User: Which surface of this putative universal stress protein from Mycobacteriales does my 76-residue minibinder cover?

Target: MNYIVLVNDRPEGDAALTWALTTVNALGHTASATVHVVAAGGADAPGSPNYVAPQRTDDLAARLRASGVTHEIHSGIDDPASIIVRLAEHHNADMVVIGIRHRSAAMKMLLGSYTQRILLDTPCPVVAVKAPAN

Starting binder: MRTTYIFEVYRAGGKVIVIASEKGPPLKVLLIAVVSTAEQAKNIVDMVKELYSKRDPSEFILIVSDDPELQRVLYN

This is the structural model for those sequences.
Amino acid sequence: MNYIVLVNDRPEGDAALTWALTTVNALGHTASATVHVVAAGGADAPGSPNYVAPQRTDDLAARLRASGVTHEIHSGIDDPASIIVRLAEHHNADMVVIGIRHRSAAMKMLLGSYTQRILLDTPCPVVAVKAPAN
Amino acid sequence: MRTTYIFEVYRAGGKVIVIASEKGPPLKVLLIAVVSTAEQAKNIVDMVKELYSKRDPSEFILIVSDDPELQRVLYN
Repeated sequence: MNYIVLVNDRPEGDAALTWALTTVNALGHTASATVHVVAAGGADAPGSPNYVAPQRTDDLAARLRASGVTHEIHSGIDDPASIIVRLAEHHNADMVVIGIRHRSAAMKMLLGSYTQRILLDTPCPVVAVKAPAN
Repeated sequence: MRTTYIFEVYRAGGKVIVIASEKGPPLKVLLIAVVSTAEQAKNIVDMVKELYSKRDPSEFILIVSDDPELQRVLYN
């Protein structure tokens, strides 16, 4: 079983990973699943919208190890949507999990250039979860 | 206090959209799923029930759709 999670520097990325790990465990898939984390950091330059700081990558790895799930981290990627679609195709993924900032209706409120592409182009179910209000 | 889960399921842009919410003051969106088929939408509804339901007799599930195929698949 393969789950793909988009993680970025924002709270919605943390919510997506938390939800995915919780869901894999609650559904009894921890021993049989692989969680692929796509770190939304395709550029090495700080300040880039896709940059993921090295400490952030280390924190992700520690969380994934503590969860006990088989995992892979995919970072250094310029185009997260293309990678997610390719991973979903290659692994016949069961689900892609992404985070969103707002709860209002429909596709308009999931506006980020790669978020819309993920929702439309991914060949498996895509689940968008909302970050906690605080 | 009665817990109510609301699933709004509709077609848009060649996809099927599922919005799962928990009723309360205020309404809380639990997740939004984008899938390709009515069967996949039913699987999302069933997954959300498994993740969030306490199997409490006071819980109420409301499924809202105006699409006949979605109604047929979801209202079993």

Advisor: A largely hydrophobic one. The binder's third strand pairs with the target's strand at Val126 and Ala128, its first helix lies against target Trp19, Thr23 and Leu27, and its Lys15 reaches target Leu120. All structures and outcomes here are model predictions, untested by experiment.

User: With that binder as the template, does V34I+Q40D+M47Q+V73I hurt binding?

Advisor: Yes, predicted binding suffers badly. Binder Ile34 preserves the strand pairing and position 73 stays off the interface, but Asp40 only grazes target Pro125, and Gln47 leaves target Trp19 and Met95 for Leu27. Binder Lys15 and Tyr52 also lose hydrogen bonds. No single mutation can be blamed.

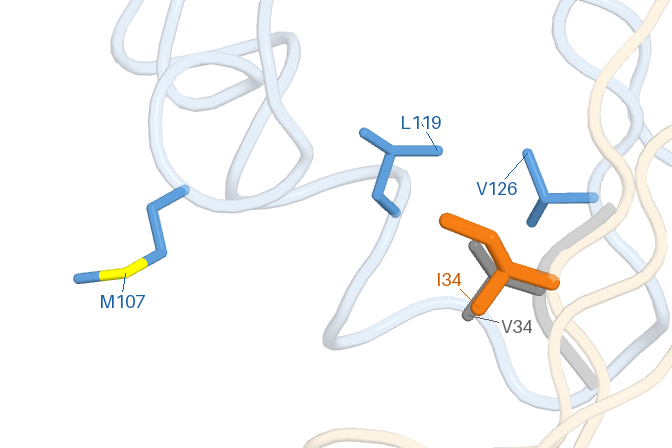
V34I near target Met107, Leu119 and Val126, with the old side chain gray, the new one orange and target residues blue. In every panel, a dashed line is a polar contact in that particular model; the text follows the consensus of the predictions, so the two can differ.

User: Is A12W+V29E a stronger binder than the template, or a weaker one?

Advisor: Stronger, as modelled. Neither position had a steady contact before. Now binder Trp12 rests on target Met109 and Leu120, while Glu29 lies against target Arg103 and forms a salt bridge with Lys130. Nonpolar burial and charge pairing may both contribute. This becomes the template.

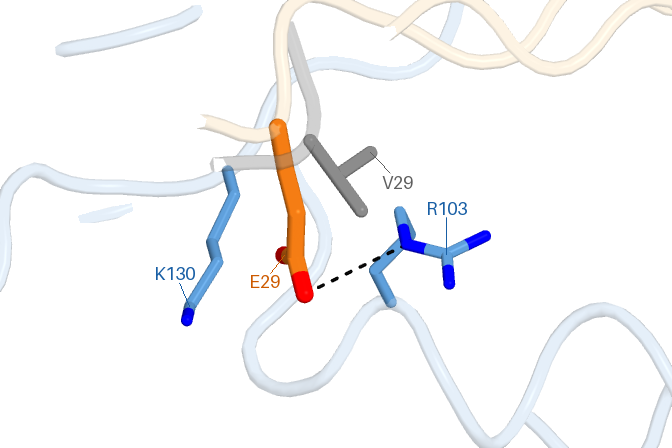
V29E near target Arg103 and Lys130.

User: Is I32N better, worse or the same?

Advisor: Much worse, by prediction. The backbone hydrogen bond to target Ala128 survives, but the side chain shifts from target Arg103 to Met107. A small polar amide probably suits this partly nonpolar spot poorly.

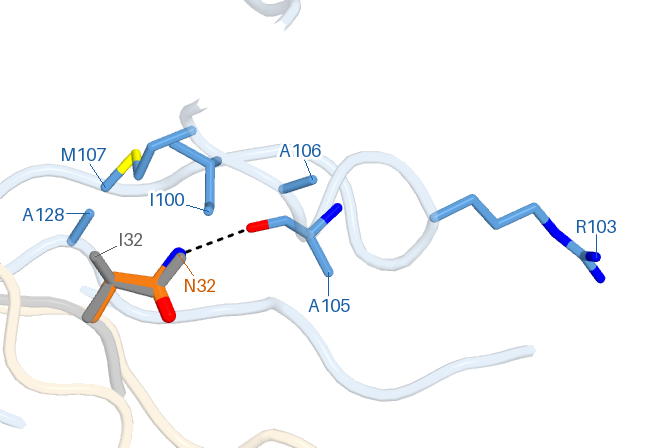
I32N near target Arg103, Met107 and Ala128.

User: Does binding get worse or better with A33Y?

Advisor: Most likely far worse. Binder Ala33 barely meets the target's strand, whereas tyrosine presses on target Trp19 and Val127. Binder Met47 and Tyr52 lose their hold on that tryptophan, suggesting that the ring crowds out the helix.

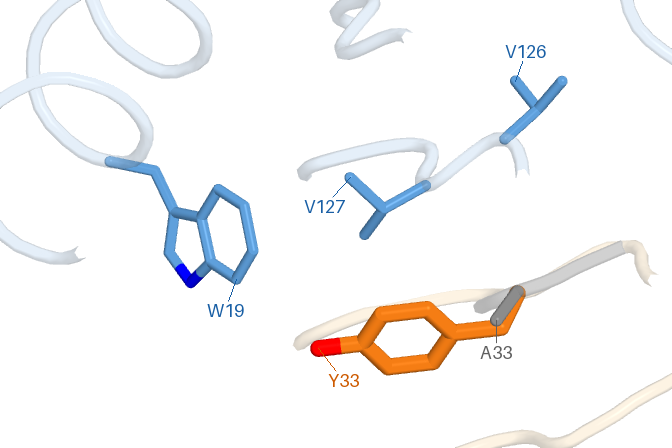
A33Y near target Trp19, Val126 and Val127.

User: Does E29S+Y52L hurt binding?

Advisor: Yes, severely in the prediction. Binder Ser29 still touches target Arg103 but cannot form the salt bridge to Lys130, and Leu52 cannot replace tyrosine's hydrogen bond to target Trp19. Either loss could matter.

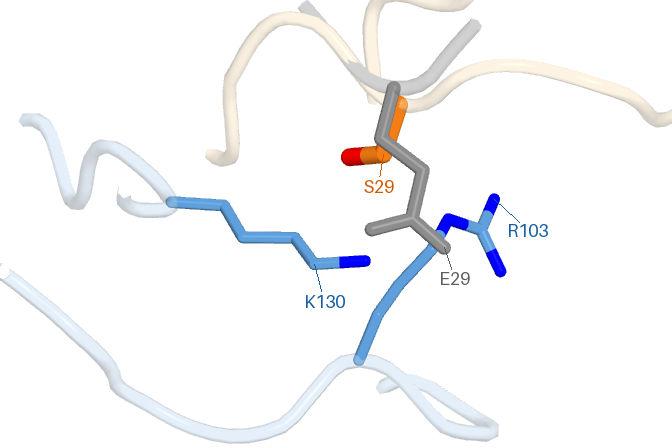
E29S near target Arg103 and Lys130.

User: Which describes L31I+I32M+V35Y+M47V, stronger or weaker?

Advisor: Far weaker, as computed. Binder positions 31 and 35 keep their partners, but Met32 loses target Arg103, and Val47 trades target Trp19 and Met95 for Leu27. Binder Leu51 also leaves the target's helix, so hydrophobic replacements apparently need the proper shape too.

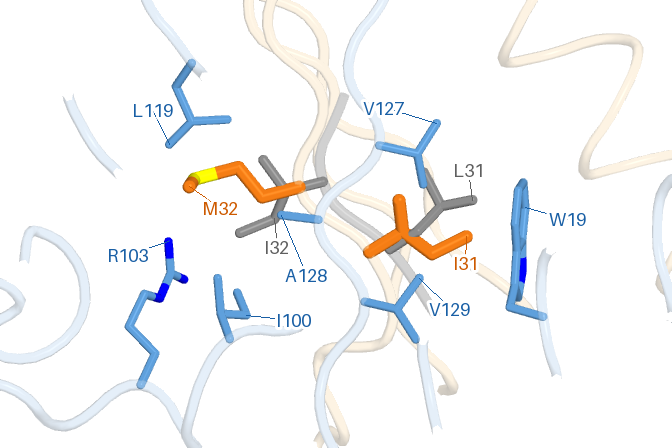
I32M and L31I near target Trp19, Arg103, Val127 and Ala128.

User: Is Y10F+W12E better, worse or the same?

Advisor: It is predicted to be worse. Binder position 10 loses target Met107, and position 12 loses target Met109 and Leu120. Glutamate is presumably a poor substitute for an aromatic ring on these greasy side chains.

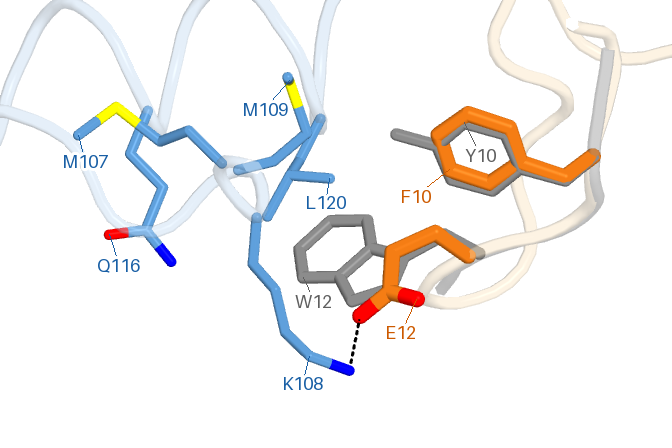
W12E and Y10F near target Met107, Met109 and Leu120.

User: Which way does binding go with K15E+I32V?

Advisor: Most likely sharply down. Binder Lys15 donates hydrogen bonds to the target backbone at Leu120 and Thr122, which glutamate cannot do. The shorter Val32 also loses target Arg103, so the cause is ambiguous.

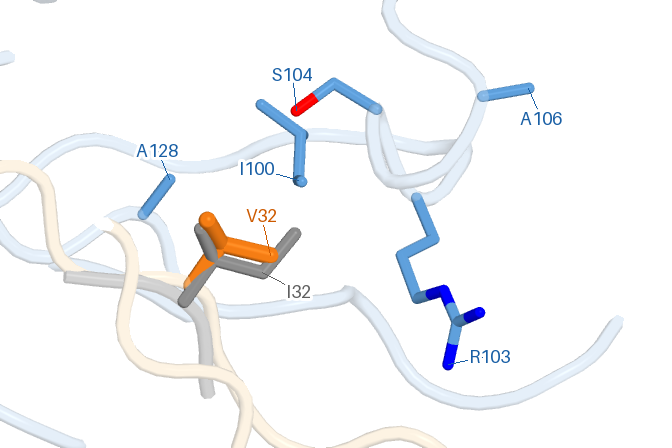
I32V near target Ile100, Arg103 and Ala128.

User: Does R55L hurt binding?

Advisor: No, it is predicted to help, and becomes the template. Neither side chain steadily touches the target, so direct contacts don't explain the gain. Elsewhere, binder Leu30 gains a backbone hydrogen bond with target Lys130, and Lys54 bonds to target Ala26's backbone, while Tyr52 releases target Trp19. The binder may be settling differently.

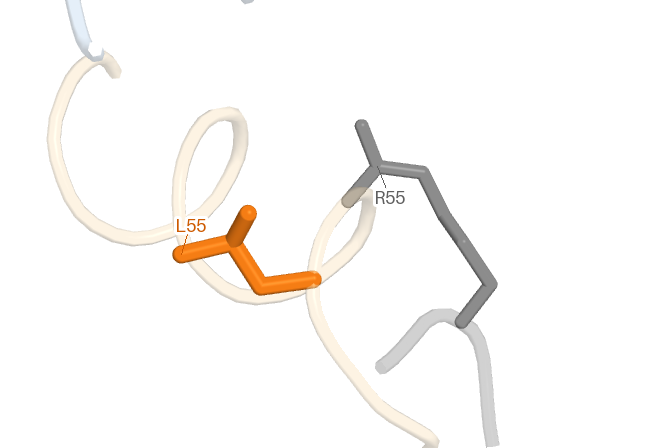
R55L, with the old binder laid onto the new pose and no target residue close enough to draw.

User: Is I6V+I44M+V48L+I63K stronger or weaker?

Advisor: Stronger in the model, making it the new template. Binder Met44 settles on target Val127, which isoleucine only brushed, and Leu48 just reaches target Trp19, although Met47 leaves target Trp19 and Met95. Positions 6 and 63 remain off the interface. Longer nonpolar side chains may fill the gap better, but no mutation is isolated.

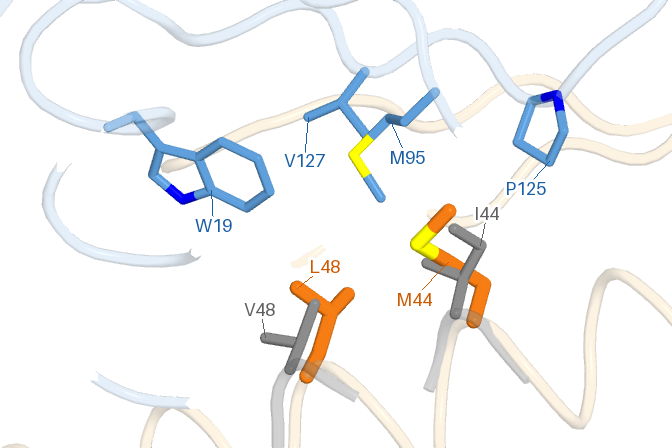
I44M and V48L near target Trp19, Met95, Pro125 and Val127.

User: Is I32D+A33Q better, worse or the same?

Advisor: Far worse, by prediction. Binder Asp32 keeps the backbone bond to target Ala128, and Gln33 contacts target Val127 more than alanine does. The likely cost is burying a charge and an amide along a hydrophobic strand.

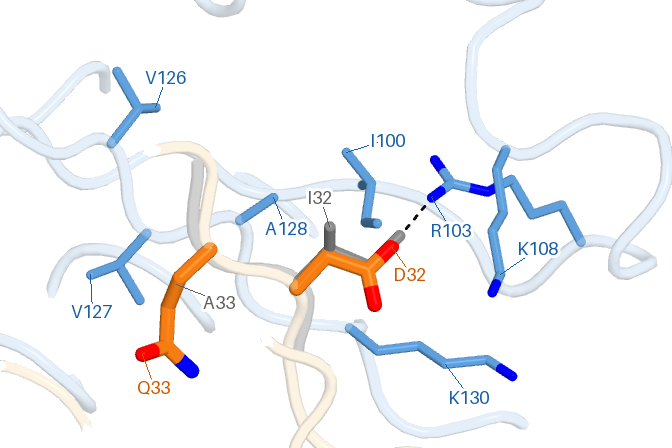
I32D and A33Q near target Ile100, Val127 and Ala128.

User: Does binding get worse or better with K15N+E50K?

Advisor: Most likely neither. Binder Asn15 loses the hydrogen bond to target Leu120, while Lys50 lies on target Leu27 as glutamate does. That bond seems dispensable here, unless the mutations offset each other. The template stays.

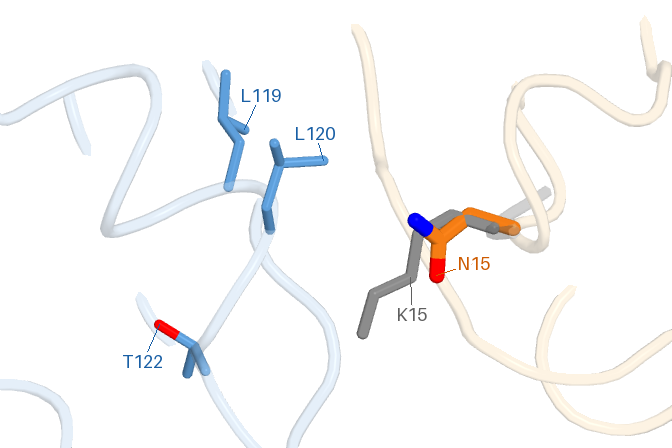
K15N near target Leu119, Leu120 and Thr122.

User: Does I32W hurt binding?

Advisor: No, predicted binding is essentially unchanged. Binder Trp32 keeps the backbone bond and adds contacts with target Ile100 and Lys130. There seems to be room for a large nonpolar ring, but it brings no clear gain, so Ile32 stays.

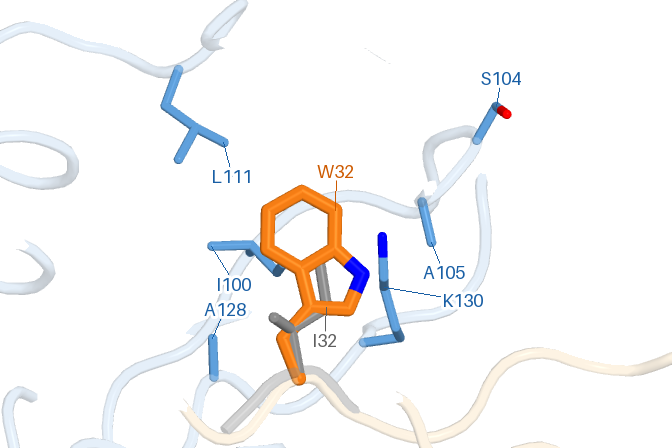
I32W near target Ile100, Ala128 and Lys130.

User: Is W12P+E29L+L30M+A33E stronger or weaker?

Advisor: Much weaker in the prediction, with a placement too uncertain to read contacts from. In the template, binder Trp12 covers target Leu120, and positions 29, 30 and 33 line the target's strand. Proline could disrupt the binder's first strand, and Glu33 could put charge beside target Val127.

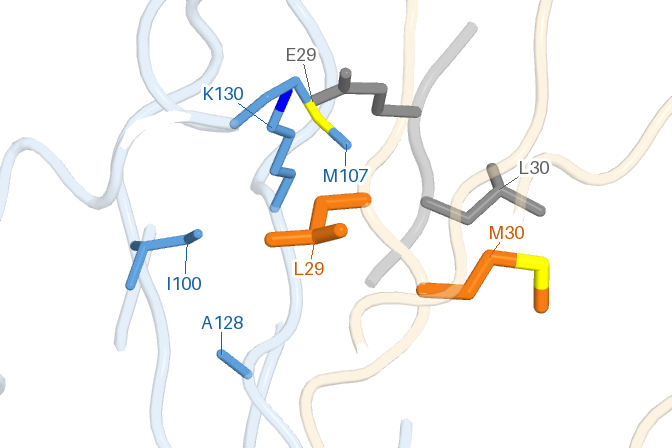
L30M and E29L near target Ile100, Ala128 and Lys130.

User: Is E29K+L30Y+M44L+L51A better, worse or the same?

Advisor: Far worse, as modelled. Binder Tyr30 adds packing on target Arg103 and Lys130, but Lys29 loses glutamate's light contact with that lysine. Binder Leu44 only skims target Val127, and Ala51 gives up target Trp19 and Thr23 for Leu27. Thinner packing and charge repulsion are both plausible causes.

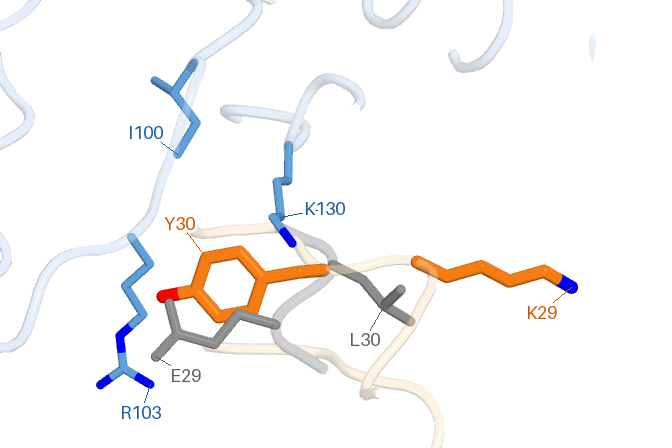
L30Y and E29K near target Arg103 and Lys130.

User: Which way does binding go with L31Y+M47L+K54I+L55G?

Advisor: Most likely steeply down. Binder Tyr31 adds target Val129 to leucine's partners and Leu47 stays on target Leu27, but Ile54 cannot hydrogen-bond to target Ala26. Gly55 loses a faint contact with target Thr22 and may loosen the binder's helix.

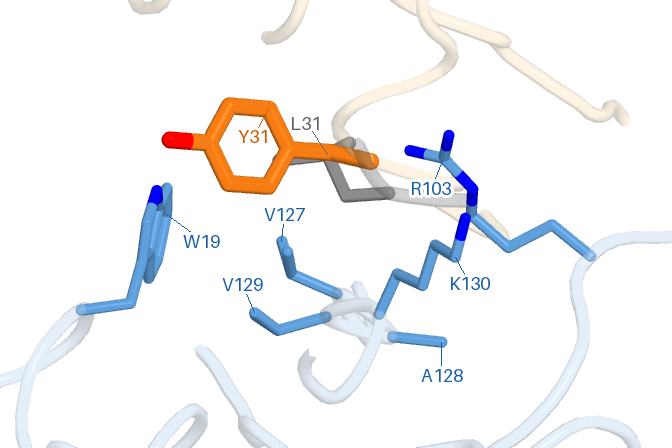
L31Y near target Trp19, Val127 and Val129.

User: Does I32Q+L48F+L51I+L55A hurt binding?

Advisor: Yes, the prediction is weaker. Binder Gln32 gains a hydrogen bond to target Ala105's backbone and Phe48 leans on target Trp19, but Ile51 leaves that tryptophan, Ala55 touches nothing steadily, and Met44 slips off target Val127. The new contacts apparently don't repay the rearranged packing.

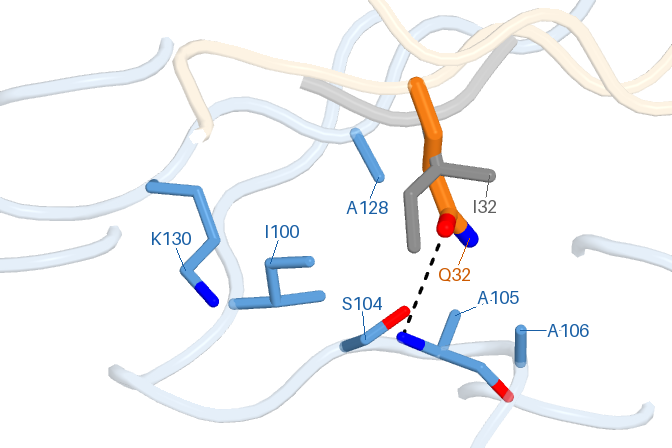
I32Q near target Ile100, Ala105 and Ala128.

User: Is E29R+L31W+L48F+E50D stronger or weaker?

Advisor: Weaker, as computed. Binder Trp31 and Phe48 both press on target Trp19, possibly displacing Leu51 from it. Binder Arg29 and Asp50 lose target Lys130 and Leu27 respectively, Leu30 loses its backbone bond, and Met44 leaves target Val127.

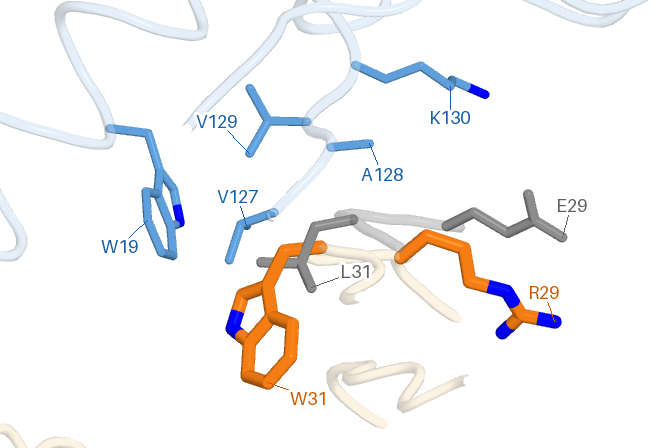
L31W and E29R near target Trp19, Val127 and Lys130.

User: Is E50D better, worse or the same?

Advisor: About the same, by prediction, so the template stays. Binder Asp50 touches target Leu27 as glutamate does, suggesting that this mutation alone doesn't account for the previous variant's decline.

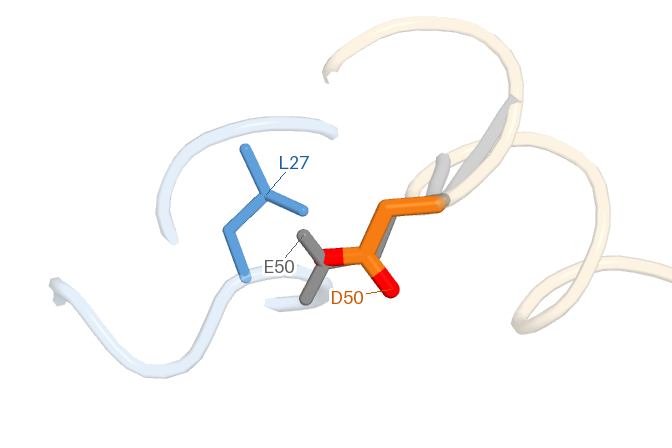
E50D near target Leu27.

User: Which design is best overall?

Advisor: The template carrying A12W+V29E, R55L and I6V+I44M+V48L+I63K. It is predicted to bind far better than the starting binder, with a confidently modelled interface.

Final binder: MRTTYVFEVYRWGGKVIVIASEKGPPLKELLIAVVSTAEQAKNMVDMLKELYSKLDPSEFILKVSDDPELQRVLYN

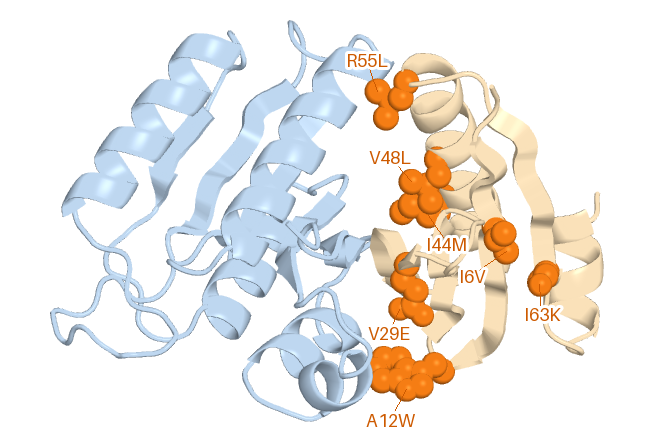
The final complex, with the target pale blue, the binder pale orange and side chains that differ from the start as orange spheres.

User: What does this target want from a binder?

Advisor: The predictions favor strand pairing from binder positions 30, 32 and 34 to target Lys130, Ala128 and Val126, surrounded by well-fitted nonpolar side chains. Binder Leu31, Met44 and Leu51 cover target Trp19, Thr23 and Val127 between them, while Val34, Val35 and Met47 meet target Leu119, Pro125 and Leu27.

They also favor binder Trp12 on target Leu120, Glu29 near target Lys130, Lys54 at target Ala26, and Leu55, though only the last was changed alone. Binder position 32 accepts isoleucine or tryptophan, position 33 does best as a small alanine, and position 50 is tolerant.

They disfavor small polar residues at 32 and bulk at 33. Positive charge at 29 and extra aromatic rings against target Trp19 also look risky, though that evidence mostly comes from combined mutations.